The site on this actinomycete protein, a member of the polyketide cyclase/dehydrase and lipid transport family, posed a problem of grip. It offered a greasy helix flanked by a tryptophan-bearing edge and by loops rich in proline and glycine. With few polar side chains available, a binder had little beyond shape and exposed backbone to recognize. Nothing here rests on binding measurements: all structures and outcomes were computed.

Target sequence: MERLDRDTVRLQVEATAESLYDLVSDVSRTPQWSPKVVSCSWLDGHTEAAVGARFLARNKERWLTWSNKPVVETTERGREFAFTRTEPGGGTIRWFYRFAPSGSGTIVEHGYEVLRPVPLALHVSLRVLLGIRDLRSDLHQNMTTSLGRLADIATTRPAQQAPTEPA

Starting design, a 67-residue minibinder: NRRARELLEKIRELAKEYPGNKDGQLFLEIGEQTAEIIEAEEDPGAQARKTEKFARYYEAMEEFLRQ

This is the structural model for those sequences.
Amino acid sequence: MERLDRDTVRLQVEATAESLYDLVSDVSRTPQWSPKVVSCSWLDGHTEAAVGARFLARNKERWLTWSNKPVVETTERGREFAFTRTEPGGGTIRWFYRFAPSGSGTIVEHGYEVLRPVPLALHVSLRVLLGIRDLRSDLHQNMTTSLGRLADIATTRPAQQAPTEPA
Amino acid sequence: NRRARELLEKIRELAKEYPGNKDGQLFLEIGEQTAEIIEAEEDPGAQARKTEKFARYYEAMEEFLRQ
């Protein structure tokens, strides 16, 4: 049974680092690219990303639902958006998006770093109840899908999707 | 569902055998959520399938903690 440690995926996206940062730091939009996320909303009166801000993330995998309250840790616009969440049973994972200029666009790096070990019992539980054979591979696939969707959103969003204020 | 309730009780008893064990507590927390989902399931076929997975879950918990 494979333990989580860290993983990352990368993709060249023909959009600016700042526009990509603005996308991922708007947590309410997370369901548009992240396969398991149903909704995200800021808590405690926050309306935008700030270090220490919390948001409520509601998730679903097949018939099982759960939620968590990630804490934003990094808000370097155009460079990095990151947050930490605590898993059931006490594991702690830092999730991030990093951006680096690359040619006419941006290399987006999306991944996680385990700060406190995720319990092996979680791996067993997910496998037996949800059929997830390997959590690391499942997360890797989800991150890959997320980057592909982010790239699609970012490359069709700018001028074509300008704010639709009524005339 | 009586079977799901019986399985949850077995999960609770097994977790008590490993007090302070964080894996045992995680198995219990997930087990309680799963039992609630099973009890709320209105489709008898879906409920039976979830209950069968829950029985396998108890067996996996026992095997894991016994190690």

The binder met the target through its second and third helices. Each step applied replacements to the baseline, the best design up to that point, and was judged against it.

## Step 1: positions 22 and 30

With Lys22Arg and Ile30Met in the binder, predicted binding went up sharply. In helix 2, Lys22 had only grazed the target's Gly89, whereas arginine hydrogen-bonded to that backbone and rested against Pro119. Its guanidinium plausibly suited the loop's exposed carbonyls. Met30 kept isoleucine's contact with the target's Ser125. The binder's Asp23 also gained hydrogen bonds to the backbone of target Leu120 and Ala121, and its Glu29 reached target Pro88. Neither replacement could be credited alone, and the pair became the baseline.

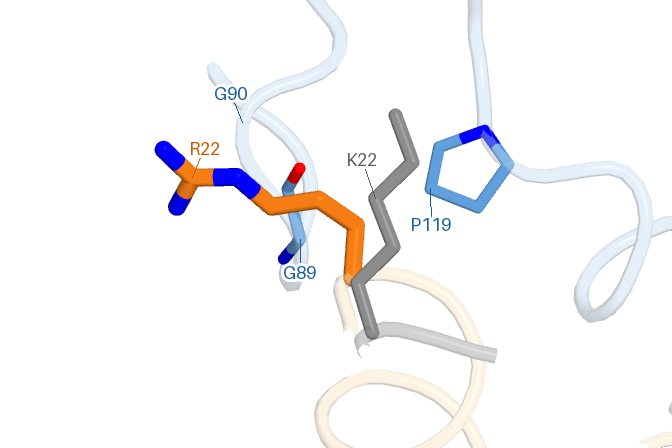
Lys22Arg beside target Gly89, Gly90 and Pro119, with the old side chain gray, the new one orange and target residues blue. Here and below, any dashes link polar atoms that lie close in one sampled model; the text follows the consensus of the predictions, so the two can differ.

## Step 2: positions 27 and 29

Once Phe27Lys and Glu29Tyr were introduced, binding was expected to fall far below the baseline. Phe27 had covered the target's Ala121 and Val124, and Glu29 had leaned on its Pro88. The variant could not be placed reliably, perhaps because lysine brought charge to a nonpolar patch.

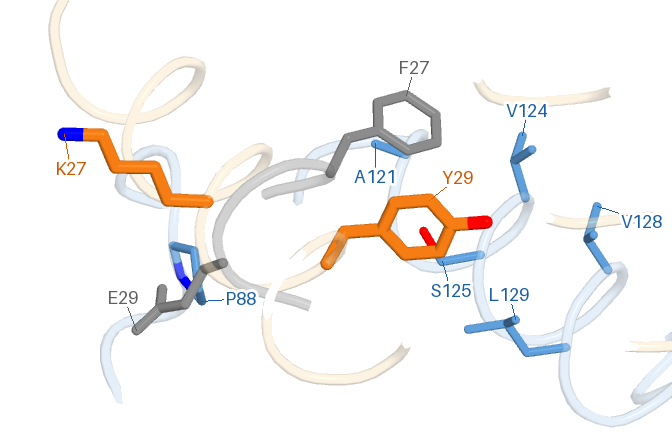
Phe27Lys and Glu29Tyr, laid onto the earlier pose, near target Pro88, Ala121 and Val124.

## Step 3: positions 37, 53 and 60

From what the model said, Ile37Leu, Lys53His and Ala60Phe likely weakened binding greatly. Ile37 had met the target's Trp63 and Leu64, while in helix 3 Lys53 touched target Trp63 and Leu129, and Ala60 skimmed target Val124 and Val128. No dependable complex emerged. Phenylalanine may have overfilled alanine's space.

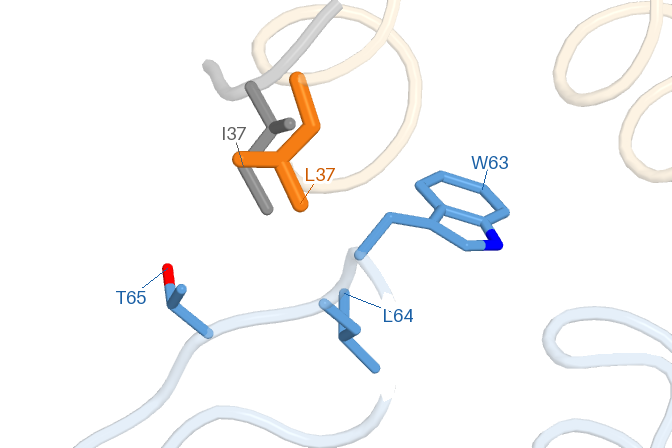
Ile37Leu beside target Trp63, Leu64 and Thr65.

## Step 4: positions 27 and 34

With Phe27Leu and Thr34Val, predicted binding dropped steeply, and the binder's placement became uncertain. Both replacements looked mild, but leucine lacked the flat ring that had covered target Ala121 and Val124, and valine removed a hydroxyl beside target Trp63. Either could have mattered.

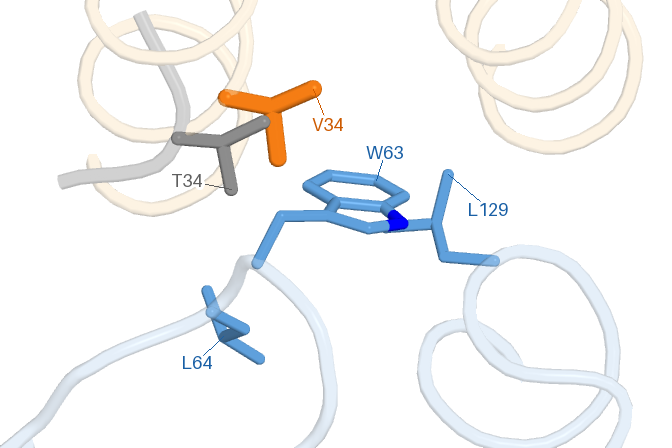
Thr34Val beside target Trp63, Leu64 and Leu129.

## Step 5: positions 23, 33 and 57

For Asp23Ile, Gln33His and Tyr57Leu, binding was expected to decrease greatly. Asp23 had bonded to the target's backbone, Gln33 had brushed its Thr65 and Trp66, and Tyr57 had lain against its Ser125 and Leu129. The new arrangement was unresolved, but isoleucine's side chain could not have supplied aspartate's hydrogen bonds.

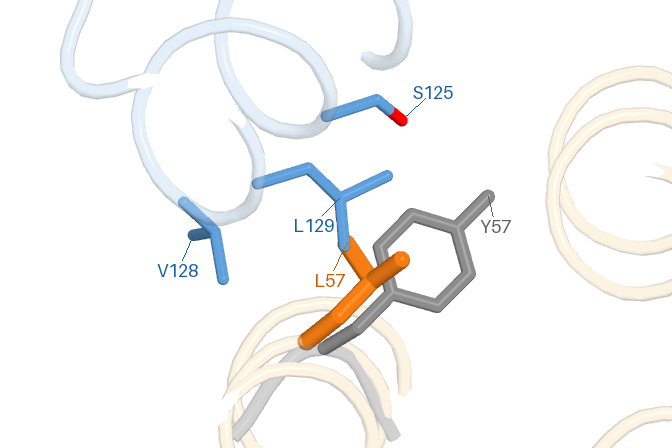
Tyr57Leu, laid onto the earlier pose, near target Ser125, Val128 and Leu129.

## Step 6: positions 26, 34 and 64

The model suggested that Leu26Met, Thr34Asp and Phe64Tyr greatly diminished binding. Leu26 had nestled among the target's Pro88, Pro119, Ala121 and Leu122, and the binder's Phe64 had covered target Leu120 and Val124. No trustworthy placement remained. A carboxylate beside target Trp63 and a hydroxyl beside that nonpolar pair may both have been costly to bury.

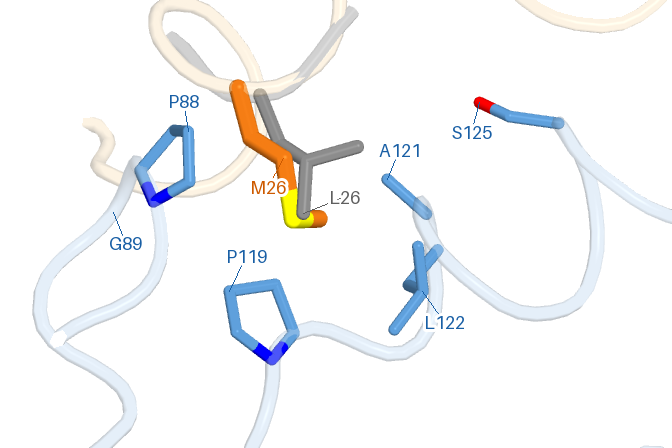
Leu26Met, laid onto the earlier pose, among target Pro88, Pro119, Ala121 and Leu122.

## Step 7: positions 25 and 57

With Gln25Met and Tyr57Leu, predicted binding went down sharply. Methionine gave up glutamine's contact with target Gly89, and the binder's Asp23 lost its hydrogen bond to target Leu120. Leu57 still reached the target's Ser125 and Leu129, though possibly with a poorer fit than a ring provided.

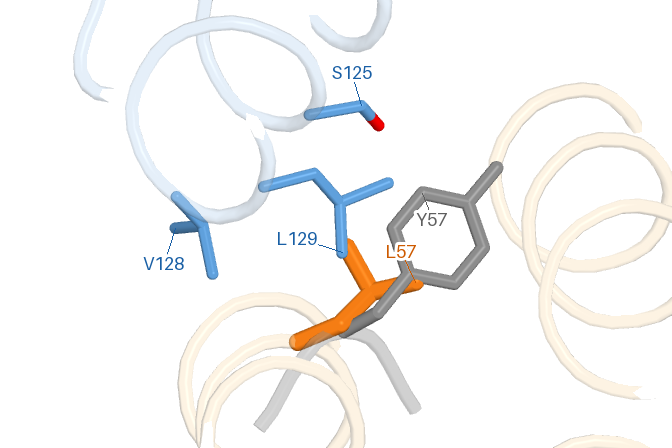
Tyr57Leu beside target Ser125, Val128 and Leu129.

## Step 8: positions 22, 27 and 53

Once Arg22Ala, Phe27Trp and Lys53Glu were made, expected binding fell far short of the baseline. The model could not seat this variant with any certainty. Alanine removed the group bonding to target Gly89, tryptophan added bulk over target Ala121, and glutamate reversed the charge beside target Trp63.

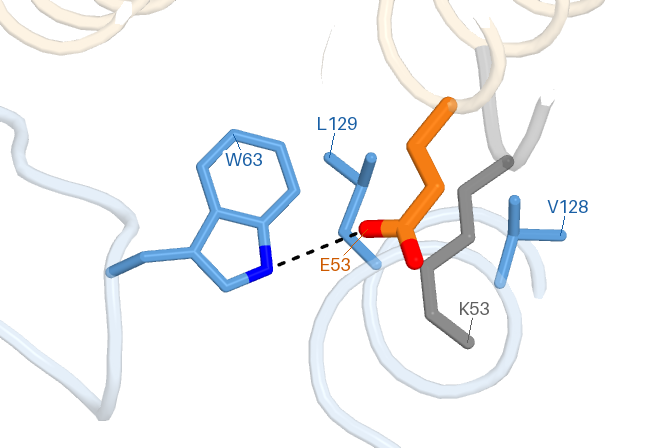
Lys53Glu near target Trp63, Val128 and Leu129.

## Step 9: positions 25, 27 and 37

According to the model, Gln25Ile, Phe27Thr and Ile37Val likely reduced binding by a wide margin. The old residues had touched the target's Gly89, its helix and its Trp63 edge, respectively. With no reliable structure to inspect, lost nonpolar surface at 27 and 37 was only a plausible cause.

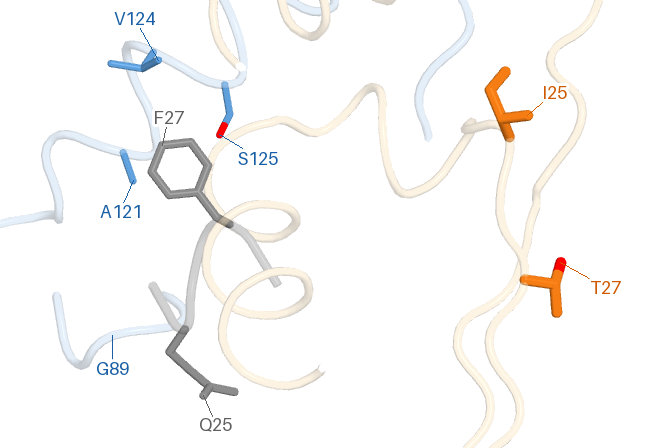
Gln25Ile and Phe27Thr, laid onto the earlier pose, near target Gly89, Ala121 and Val124.

## Step 10: positions 22, 23 and 34

With Arg22Met, Asp23Met and Thr34Trp, predicted binding fell heavily and the binding geometry was left in doubt. The methionines removed both side chains that had hydrogen-bonded to the target's backbone, and tryptophan may have crowded target Trp63.

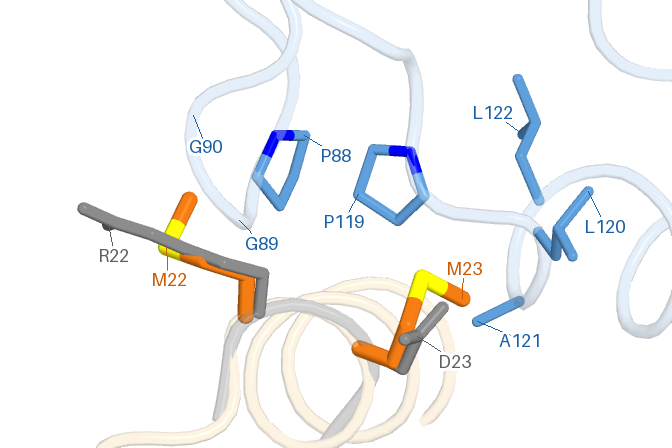
Arg22Met and Asp23Met, laid onto the earlier pose, near target Gly89, Pro119, Leu120 and Ala121.

## Step 11: positions 25, 33 and 57

For Gln25Met, Gln33Met and Tyr57Leu, binding was expected to be far weaker than the baseline's. This repeated step 7 with an added methionine where glutamine had skimmed target Thr65 and Trp66. The addition brought no rescue, and the complex was now poorly defined.

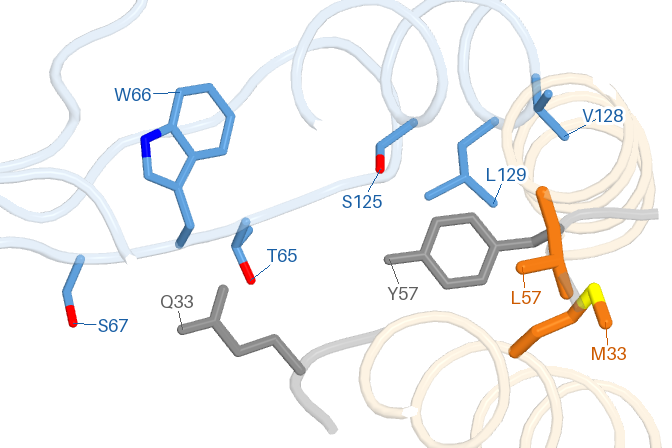
Tyr57Leu and Gln33Met, laid onto the earlier pose, near target Thr65, Trp66, Ser125 and Leu129.

## Step 12: positions 22, 30 and 50

From the modelling, Arg22Glu, Met30Ile and Lys50Met likely impaired binding severely. Ile30 still touched target Ser125, and Met50 retained lysine's contact with target Trp63. Glu22, however, made no lasting contact where arginine had held target Gly89 and Pro119. A carboxylate cannot donate hydrogen bonds to carbonyls, making this the likeliest explanation.

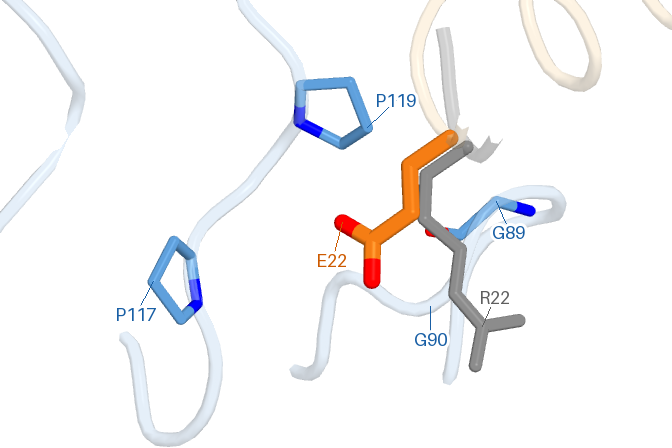
Arg22Glu near target Gly89, Gly90, Pro117 and Pro119.

## Step 13: positions 23, 33 and 64

With Asp23Ile, Gln33Thr and the binder's Phe64Trp, predicted binding declined greatly, with no credible docked arrangement. Aspartate's hydrogen-bonding group was again gone, threonine shortened a peripheral side chain, and tryptophan may have fitted target Leu120 and Val124 poorly.

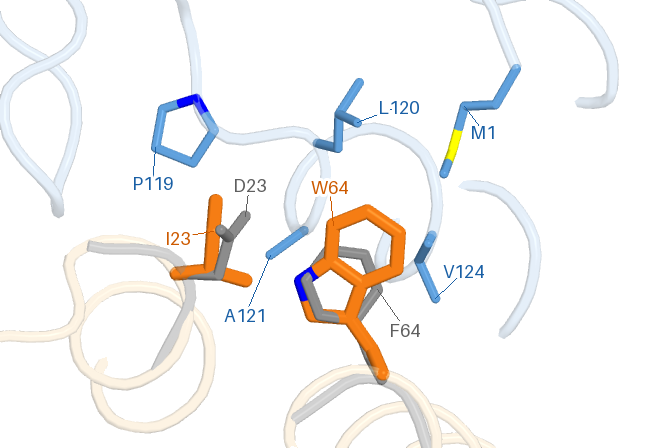
Phe64Trp and Asp23Ile, laid onto the earlier pose, near target Leu120, Ala121 and Val124.

## Step 14: positions 23, 37 and 60

Once Asp23Ser, Ile37Ala and Ala60Gly were introduced, binding was expected to drop far below the baseline. Ser23 lost the backbone hydrogen bonds and only brushed target Ala121, while Ala37 left target Leu64 and scarcely reached Trp63. Gly60 made no consistent contact, and the binder's Met30 lost target Ser125. Smaller side chains apparently loosened the whole interface.

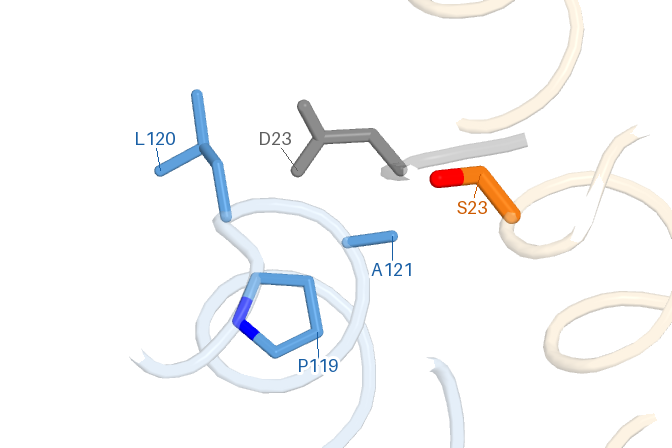
Asp23Ser beside target Pro119, Leu120 and Ala121.

## Step 15: positions 23 and 25

The model indicated that Asp23Lys and Gln25Phe likely weakened binding greatly, and it found no convincing placement. Phenylalanine put a bulky ring where glutamine had met target Gly89. Lysine could not accept hydrogen bonds from the backbone of target Leu120 and Ala121, as aspartate presumably had.

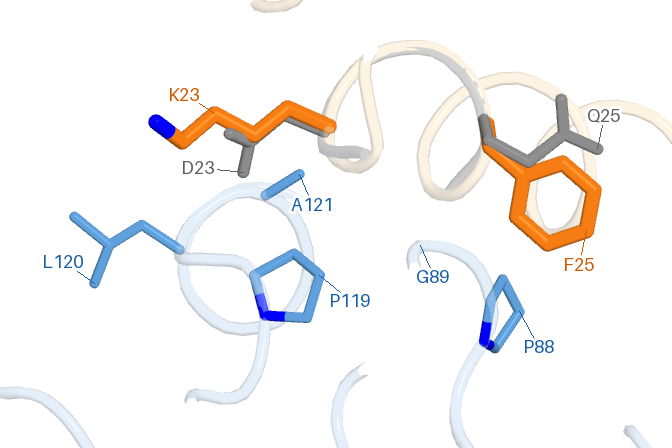
Asp23Lys and Gln25Phe, laid onto the earlier pose, near target Gly89, Leu120 and Ala121.

## Step 16: positions 26, 29 and 57

With Leu26Ala, Glu29Lys and Tyr57Phe, predicted binding went up. Ala26 kept the target's Pro88 and Pro119 but released Ala121 and Leu122. Lys29 still leaned on target Pro88, and Phe57 still covered target Ser125 and Leu129, so the hydroxyl appeared dispensable. The binder's Arg22 now also bonded to the backbone of target Gly90 and Pro117, and its Met30 reached target Leu122. Alanine may have let the helix settle closer, though no replacement was tested alone. All three entered the baseline.

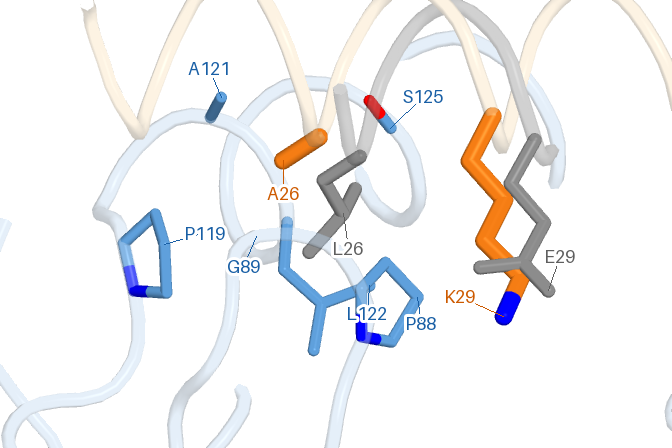
Leu26Ala and Glu29Lys near target Pro88, Pro119, Ala121 and Leu122.

## Step 17: positions 9 and 23

For Glu9Gly and Asp23Glu, binding was expected to decrease greatly. Position 9, in helix 1, lay off the interface throughout. Glu23 kept the backbone hydrogen bonds, added a salt bridge to target Arg3 and lay against target Pro119 and Leu120, while the binder's Thr34 gained target Leu129. However, its Arg22 lost the bond to target Gly90, and its Phe64 left target Val124. These mixed changes did not clearly explain the decline. The longer acid may have shifted the binder, or glycine may have destabilized helix 1.

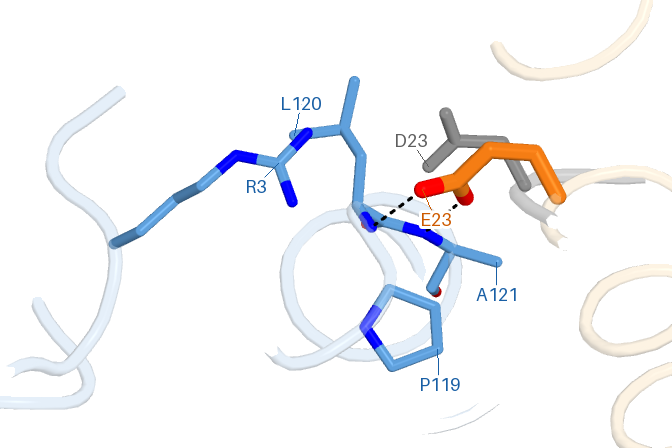
Asp23Glu near target Arg3, Pro119, Leu120 and Ala121.

## Step 18: positions 26 and 27

From what the model said, Ala26Gln and Phe27Leu likely diminished binding greatly. The binder adopted a different pose, in which Gln26 had no stable partner and Leu27 met target Leu122 instead of Ala121 and Val124. A polar residue may have suited the target's prolines poorly, or the ring may have been needed for alignment.

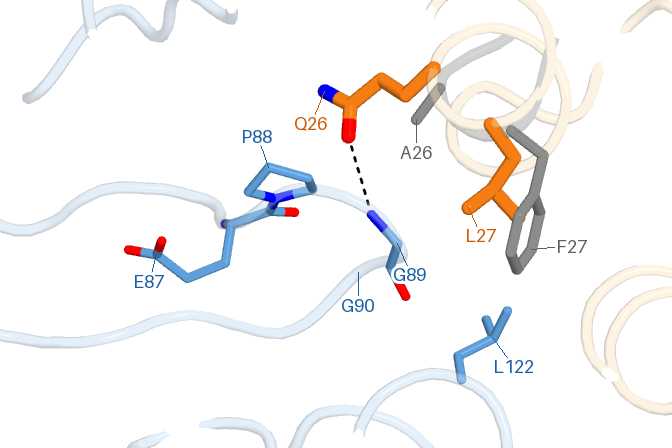
Ala26Gln and Phe27Leu, with the old binder laid onto the new pose, near target Pro88, Gly89 and Leu122.

## Step 19: positions 23, 30 and 33

With Asp23Glu, Met30Ile and Gln33His, predicted binding fell steeply, and the binder's position could not be established. Glutamate lengthened the acid facing the target's backbone, and histidine replaced a faint contact with target Trp66. Branched isoleucine may have been unable to span target Leu122 and Ser125 as methionine had.

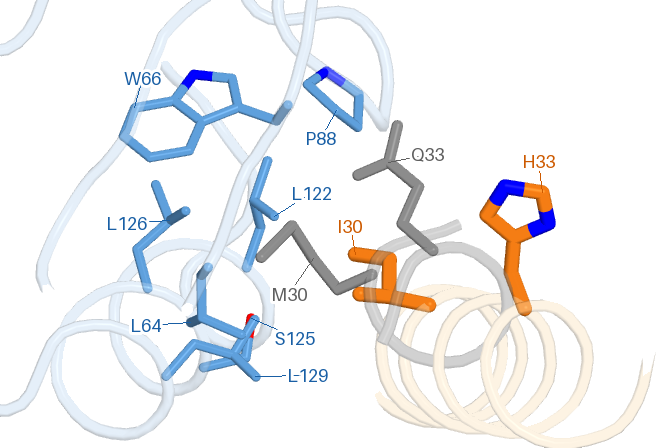
Met30Ile and Gln33His near target Trp66, Leu122 and Ser125.

## What the predictions favored

The best design came from step 16 and carried Lys22Arg, Leu26Ala, Glu29Lys, Ile30Met and Tyr57Phe. Its predicted binding was far better than the starting design's, and its interface was modelled with confidence.

Final design: NRRARELLEKIRELAKEYPGNRDGQAFLKMGEQTAEIIEAEEDPGAQARKTEKFARFYEAMEEFLRQ

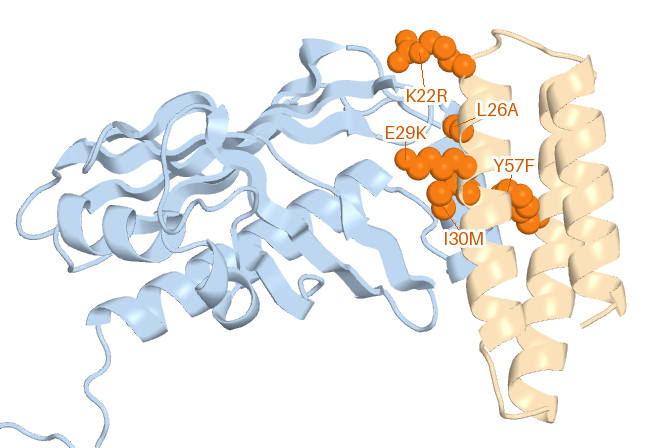
The whole final complex, with the target pale blue, the binder pale orange and side chains differing from the start as orange spheres.

Because replacements always came in groups, the preferences at individual positions remained inferences. The predictions favored two polar anchors on the binder: Arg22 for the backbone of target Gly89, Gly90 and Pro117, and a short acid, Asp23, for that of target Leu120 and Ala121. Beside them, small Ala26 and the long chain of Lys29 suited the target's proline-rich loops.

Along the target's helix, the favored binder had Phe27 over Ala121 and Val124, flexible Met30 over Leu122 and Ser125, Phe57 over Ser125 and Leu129, and Phe64 over Leu120 and Val124. Its Thr34, Ile37, Lys50 and Lys53 surrounded the target's Trp63.

The predictions argued against removing or reversing either anchor's charge, lengthening Asp23, replacing Phe27 or Phe64 even with other aromatics, putting leucine at 57, and altering Thr34 or Ile37. They favored closely fitted nonpolar contacts held in register by backbone hydrogen bonds, with no sign that extra bulk helped.